Engineer: The target is a bacterial HicB family antitoxin from a type II toxin-antitoxin system: MLEYKGYVGEVVYDDEAEVFHARVINSGPYPIANAEATDVEGIKREFRISIDVYLEGCAELGIAPIAPSAIPRETEVS

The starting antibody Fv, numbered sequentially along each chain, is: VH: QITLKESGPTLVKPTQTLTLTCTVSGFSHNSMDDHWIRQPPGKALEWLGVIYYLRGTTYNAAFMSRLTITKDNSKNQVVLTMNNMDPVDTATYYCARTFQGHLGIFYWGQGTLVTVSS VL: DIQMTQSPSSLSASVGDRVTITCKASQDISILLAWYQQKPGKAPKLLIYDATSRVTGVPDRFSGSGYGTDFTFTISSLQPEDIATYFCQQILSTPVTFGQGTKLEIK

This is the structural model for those sequences.
Amino acid sequence: MLEYKGYVGEVVYDDEAEVFHARVINSGPYPIANAEATDVEGIKREFRISIDVYLEGCAELGIAPIAPSAIPRETEVS
Amino acid sequence: QITLKESGPTLVKPTQTLTLTCTVSGFSHNSMDDHWIRQPPGKALEWLGVIYYLRGTTYNAAFMSRLTITKDNSKNQVVLTMNNMDPVDTATYYCARTFQGHLGIFYWGQGTLVTVSS
Amino acid sequence: DIQMTQSPSSLSASVGDRVTITCKASQDISILLAWYQQKPGKAPKLLIYDATSRVTGVPDRFSGSGYGTDFTFTISSLQPEDIATYFCQQILSTPVTFGQGTKLEIK
Repeated sequence: MLEYKGYVGEVVYDDEAEVFHARVINSGPYPIANAEATDVEGIKREFRISIDVYLEGCAELGIAPIAPSAIPRETEVS
Repeated sequence: QITLKESGPTLVKPTQTLTLTCTVSGFSHNSMDDHWIRQPPGKALEWLGVIYYLRGTTYNAAFMSRLTITKDNSKNQVVLTMNNMDPVDTATYYCARTFQGHLGIFYWGQGTLVTVSS
Repeated sequence: DIQMTQSPSSLSASVGDRVTITCKASQDISILLAWYQQKPGKAPKLLIYDATSRVTGVPDRFSGSGYGTDFTFTISSLQPEDIATYFCQQILSTPVTFGQGTKLEIK
């Protein structure tokens, strides 16, 4: 899992395409950002860039970005 | 200022291939999805397809056998290629841009009228 | 594919009137609906997304409401510059589909 500015990214590896894929999972009905890269450092970088681009676009349009929602933290014990 | 501008021929003969280029300028970023949408004279908008920031495409099934969308990020261009044009394909063609995964279209080109006739 | 049905197909109203246009989706699309204004010879302009969210610069007289399959677009006080065709669009999934449009005229 990646995290940037409150947004959480799920990372998977696509064996057929030989790439890592990250998508934001805590932005409601829209995955506000996706990223692909061929290595771990690349996917971290592309994930952050993709989120920053989304936020810049929202600012340019004067719309409120979709806020990151809390991912339920697993509570210790039961 | 963010702009999208379609360019290409305005008159095409039946059976010929249409190629339209959308030139995108004024964006501080490239992390967006690009669409082609057309409007026959006096009719509703028809969605043709999308090319995603990460270079996948989804096409309208009615056109997918003769439609290709590609892009060149180094030139900030999105290209529509449509084979075997017919007079019913006469329409204003728009390129359009929006956030990744969002299908609401925030940026529209001015459109270019393409007439298909002998 | 999600079918979008608008009504009415045309509408004539006076300056200052409240105008209402409806759009029905063939399946539940939650709030995932957009409204566009298209003036003659011009590209569509996005006014409202996510059923109710107004794009910056769009006057307050334009509003949207609805959830599920039934959506409403309202101009609270019609102005002369609002002569246009208005379209809805579902923004849930591909293929992207539009309503057939509502042509608005001032009488």

Analyst: All structures and outcomes here are computed predictions, with no experimental check.

Engineer: The first trial swaps S to G at VH position 31, in CDR-H1, where serine rests against the target's helical V53. What happens?

Analyst: Predicted binding is reduced, and the complex cannot be modelled with confidence. Glycine may give up that contact and loosen the loop.

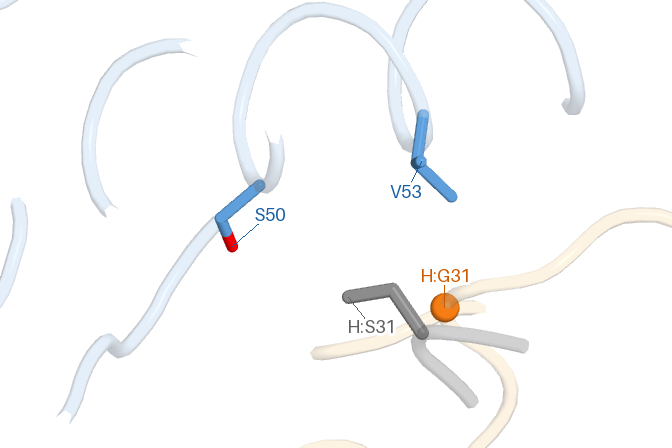
VH S to G at position 31 near target S50 and V53, with the old side chain gray, the new orange and target residues blue. Only one of the repeated predictions is pictured each time, with dashes for its possible hydrogen bonds; the text follows the consensus of the predictions, so the two can differ.

Engineer: VH Y107, in CDR-H3, lies against target L61. What about Y to V at position 107?

Analyst: The swap is predicted to be tolerated, but a tie leaves the parent sequence in place. Valine still reaches L61, which may be enough. Elsewhere, VH Q100 gains a hydrogen bond to target N34, while VL D50 loses one to target Y30.

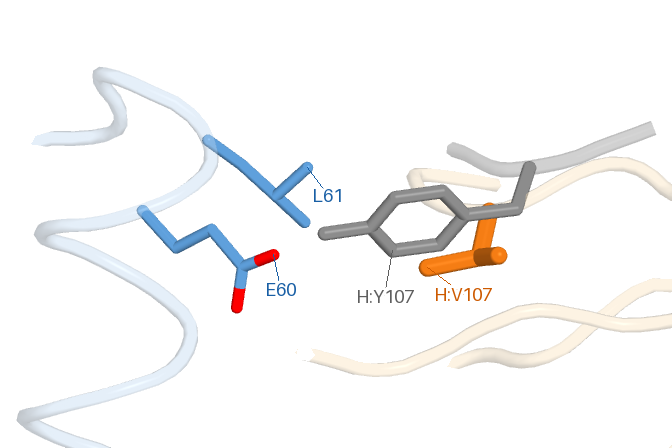
VH Y to V at position 107, with target E60 and L61.

Engineer: And F to L at VH position 99? That CDR-H3 ring covers Y54, G57, C58 and L61 on the target helix.

Analyst: Predicted binding is essentially unchanged. Leucine keeps the contacts with G57 and L61, suggesting that a smaller hydrophobic side chain can serve here.

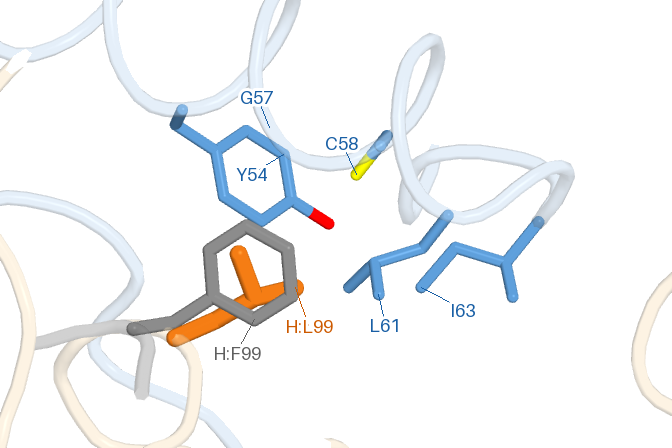
VH F to L at position 99, facing target Y54, G57, C58 and L61.

Engineer: In the same loop, VH H102 touches target Y30. How does H to L at position 102 fare?

Analyst: It scores about level with the parent sequence. Leucine meets target Y54 instead, so one aromatic neighbor may substitute for the other.

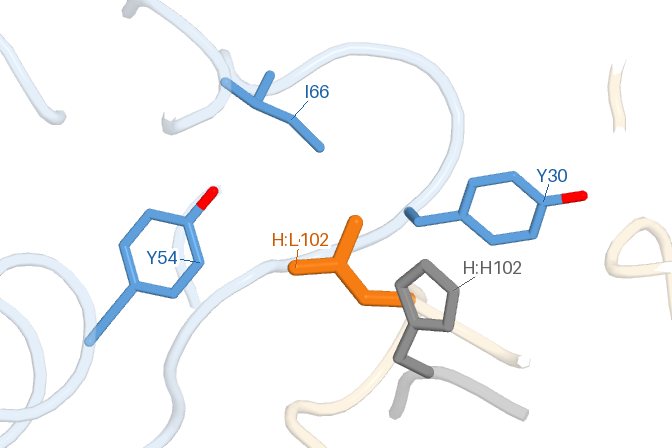
VH H to L at position 102, among target Y30, Y54 and I66.

Engineer: VH Y53, in CDR-H2, only grazes target E46. What does Y to F at position 53 do?

Analyst: It is predicted to be damaging, and no reliable binding arrangement emerges. The swap removes only a hydroxyl, which could be a partner for the acidic E46, though such a faint contact hardly explains the result.

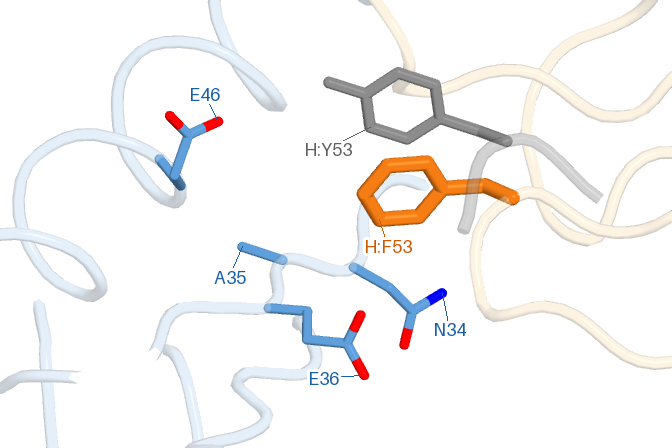
VH Y to F at position 53, near target N34, A35, E36 and E46.

Engineer: Its neighbor VH L54 lies across target N34, A35 and E36, where a loop runs into a strand. What about L to I at position 54?

Analyst: Predicted binding stays about the same. Isoleucine retains A35 and E36 but loses N34, and VH H102 gains a hydrogen bond to target Y30. Either branching pattern seems to fit.

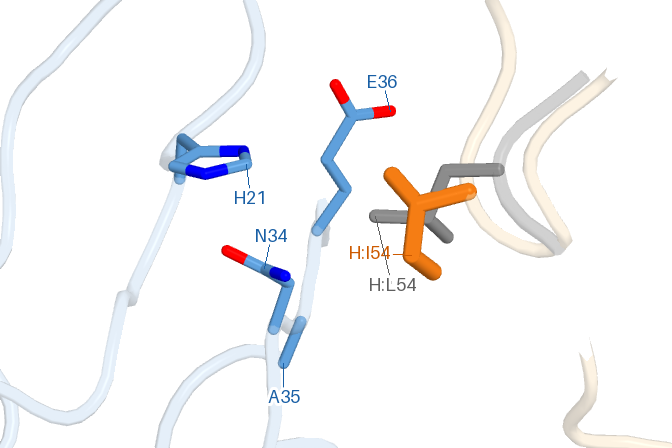
VH L to I at position 54, beside target N34, A35 and E36.

Engineer: Back at VH S31 and its contact with target V53, how does S to H at position 31 do?

Analyst: Predicted binding is greatly improved, and this variant replaces the start as the parent sequence. Histidine hydrogen bonds to target E46 and lies along I49, S50 and V53. Its ring probably spans helical turns that serine cannot, while offering a polar nitrogen to the glutamate.

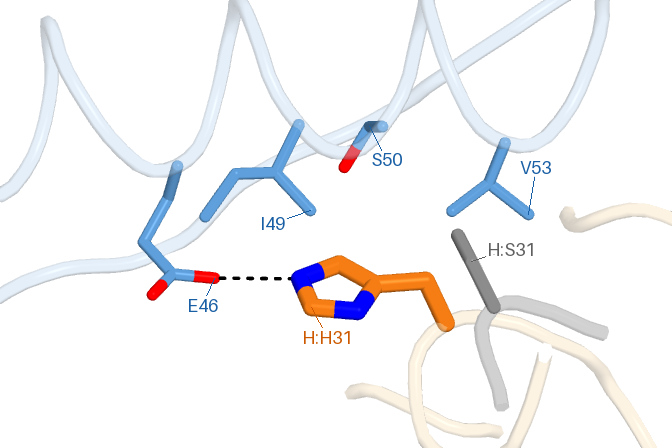
VH S to H at position 31, with target E46, I49, S50 and V53.

Engineer: Next door, VH M32 also touches target V53. What comes of M to Y at position 32?

Analyst: It scores above the parent sequence and is carried forward. Tyrosine touches the same valine, but contacts shift elsewhere. VH H29 reaches target I49, VH I105 reaches target I63 and VL V55 reaches target G62, while VH F106 draws away from target L61 and I63. The stiffer side chain may help seat the loops differently.

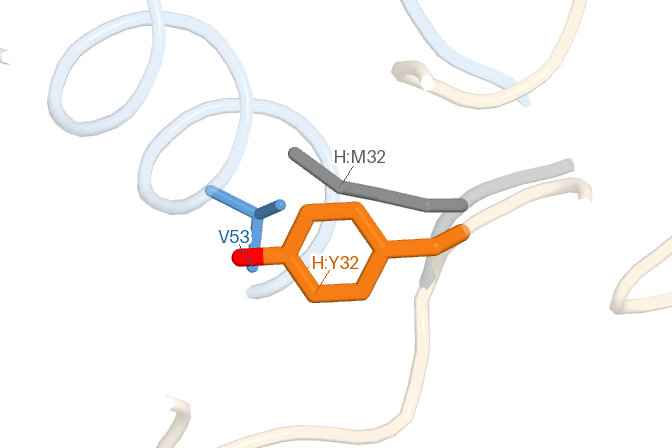
VH M to Y at position 32, beside target V53.

Engineer: VH Q100, in CDR-H3, hydrogen bonds to target S50 and the backbone of target N34. What about Q to G at position 100?

Analyst: Predicted binding is sharply reduced. Glycine merely brushes target I32, A33 and N34, and both bonds disappear. Nearby contacts rearrange, including a new hydrogen bond from VH H102 to target Y30, but apparently cannot replace a polar bridge between the target's loop and helix.

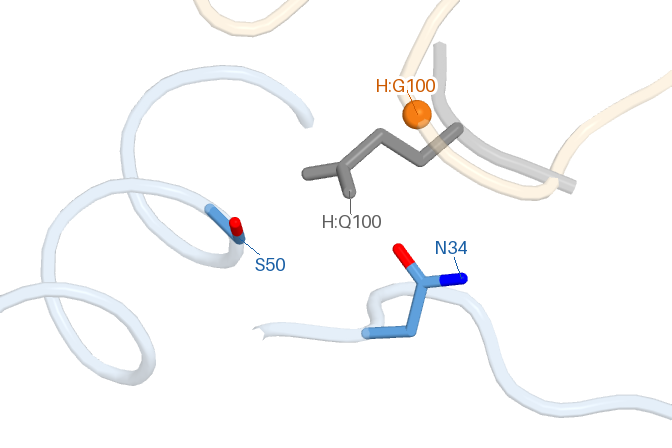
VH Q to G at position 100, with target N34 and S50.

Engineer: What happens with H to S at VH position 31, where histidine now engages target E46, I49, S50 and V53?

Analyst: The variant scores far below the parent sequence, and its placement on the target is uncertain. Even with VH Y32 present, serine seems too short to do the histidine's job.

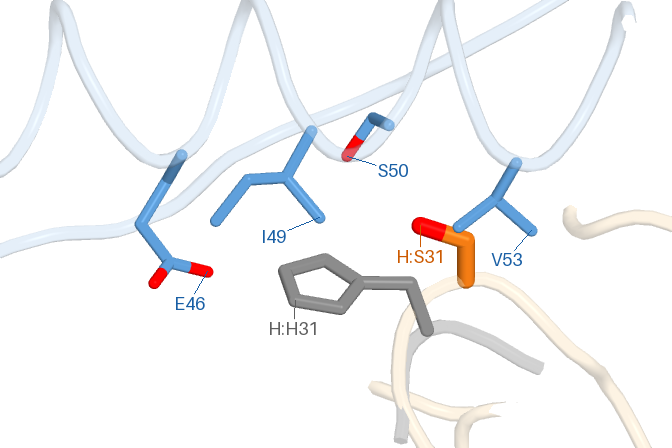
VH H to S at position 31, laid onto the earlier design's pose, with target E46, I49, S50 and V53.

Engineer: VH I105, in CDR-H3, sits against I63 in a target loop. How about I to L at position 105?

Analyst: That swap is predicted to be damaging. Leucine finds no consistent contact with the target, and a salt bridge between VH R55 and target E36 is also lost. Since the two side chains are equal in size, shape is the likely cause.

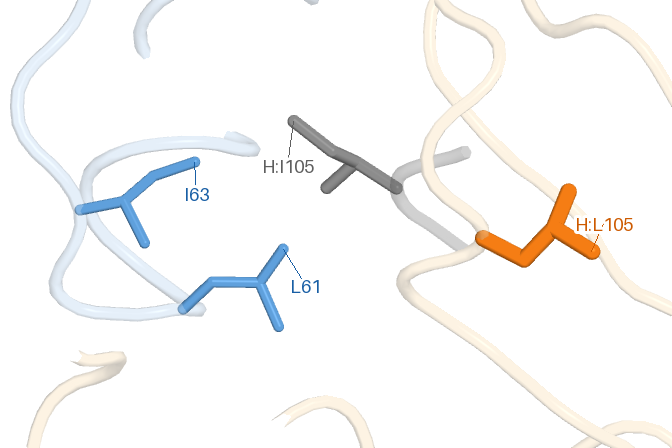
VH I to L at position 105, near target L61 and I63.

Engineer: The next trial pairs Q to N at VH position 100 with L to M at VL position 32, in CDR-L1. The glutamine bonds to target S50 and the N34 backbone, and the leucine touches target Y30. What is the result?

Analyst: Predicted binding is about unchanged, so neither is kept. Asparagine preserves both bonds and adds another to N34, while methionine touches target P29 as well as Y30. A shorter amide appears able to maintain the bridge, although the pairing hides each swap's own effect.

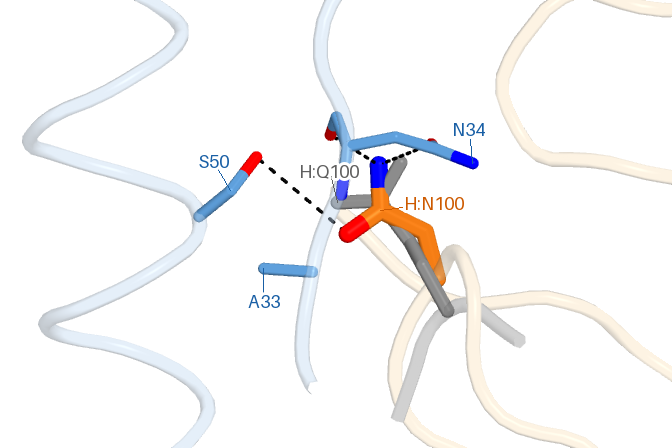
VH Q to N at position 100, with target A33, N34 and S50.

Engineer: VH Y107 now hydrogen bonds to target E60 besides touching L61. What does Y to F at position 107 give?

Analyst: It scores roughly even with the parent sequence, which keeps its tyrosine. Phenylalanine lacks that bond but rests against target G57, E60 and L61. As with valine, nonpolar contact seems sufficient.

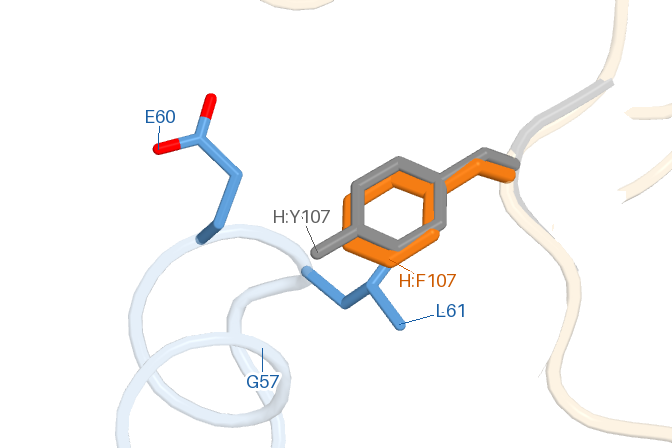
VH Y to F at position 107, beside target G57, E60 and L61.

Engineer: Now take two VH swaps together, F to L at position 99 and F to G at position 106. The first ring covers target Y54, G57, C58 and L61, and the second only skims L61. How does the pair do?

Analyst: Predicted binding is improved, and both enter the parent sequence. Leucine contacts Y54, G57 and C58, and glycine stays at the fringe of L61. VH H31 gains a hydrogen bond to target S50, while VH I105 loses target I63. The leucine swap was neutral alone, so removing bulk at 106 may be what helps, but that earlier trial had a different parent sequence.

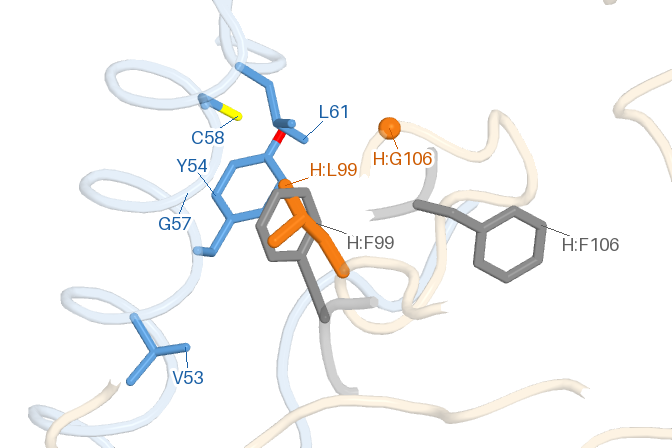
VH F to L at position 99 and F to G at position 106, with target V53, Y54, G57, C58 and L61.

Engineer: With VH G106 just within reach of target L61, what about G to Y at position 106?

Analyst: It is predicted to be severely damaging. Tyrosine does contact target L61 and I63, but the backbones of VH Q1 and I2 lose their hydrogen bonds to target E60, and VH H31 loses its bond to target S50. A large ring here may prop the antibody away from the helix.

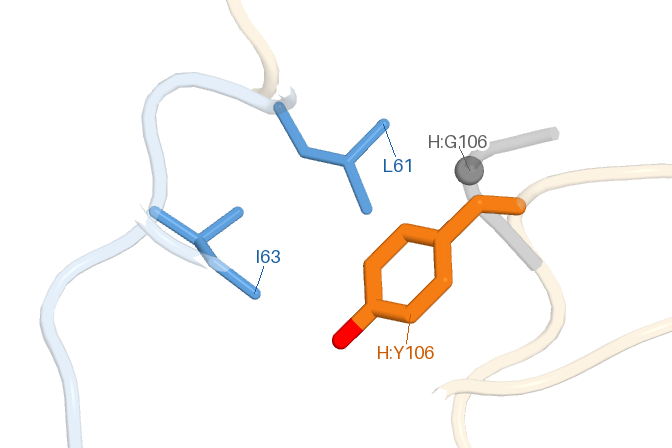
VH G to Y at position 106, with target L61 and I63.

Engineer: VH G104, also in CDR-H3, has no stable contact with the target. What about G to F at position 104?

Analyst: The swap is predicted to be advantageous and is kept. Phenylalanine settles against target I63, VH Q100 gains contact with target I32, and VH H102 both touches and hydrogen bonds to target Y54. The ring probably covers a hydrophobic spot and steadies the loop.

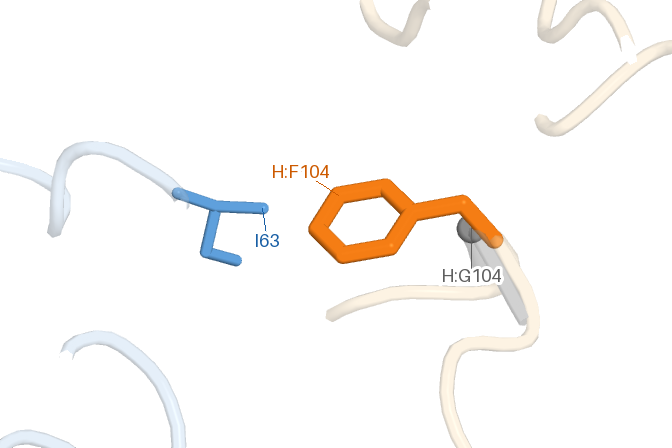
VH G to F at position 104, beside target I63.

Engineer: Which design ranks highest overall?

Analyst: That one, carrying VH H31, Y32, L99, F104 and G106. It scores far above the start, and its interface is confidently modelled: VH: QITLKESGPTLVKPTQTLTLTCTVSGFSHNHYDDHWIRQPPGKALEWLGVIYYLRGTTYNAAFMSRLTITKDNSKNQVVLTMNNMDPVDTATYYCARTLQGHLFIGYWGQGTLVTVSS VL: DIQMTQSPSSLSASVGDRVTITCKASQDISILLAWYQQKPGKAPKLLIYDATSRVTGVPDRFSGSGYGTDFTFTISSLQPEDIATYFCQQILSTPVTFGQGTKLEIK

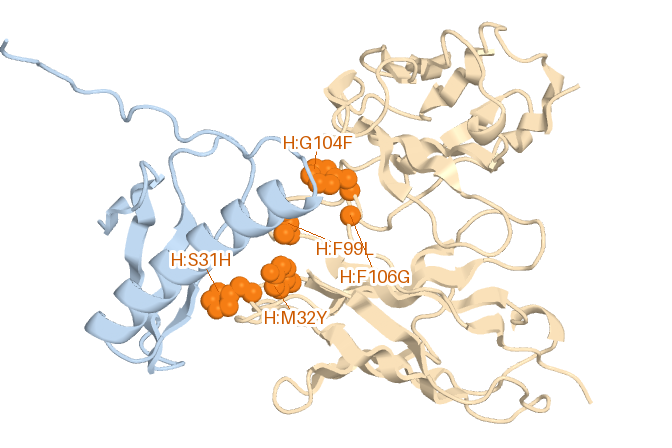
The final complex, with the target pale blue, the antibody pale orange and side chains that differ from the start as orange spheres.

Engineer: So what does this target want from a binder?

Analyst: The predictions favor hydrophobic cover along its helix, anchored by hydrogen bonds. The clearest preferences are histidine at VH 31, reaching from target E46 to V53, and an amide side chain at VH 100 to bond with the target's N34 backbone. Tyrosine is favored at VH 32, against target V53, and at VH 53, which bonds to target E46 in the final model. Phenylalanine at VH 104 suits target I63. VH 54, 99 and 107 accept the other hydrophobic side chains tried, while VL contacts the target's loops at Y30 and from G62 to A64.

The predictions argue against glycine or serine at VH 31, glycine at VH 100, losing the hydroxyl at VH 53 and leucine at VH 105. They also favor keeping VH 106 small, since tyrosine there gains local contacts while hydrogen bonds to the helix are lost.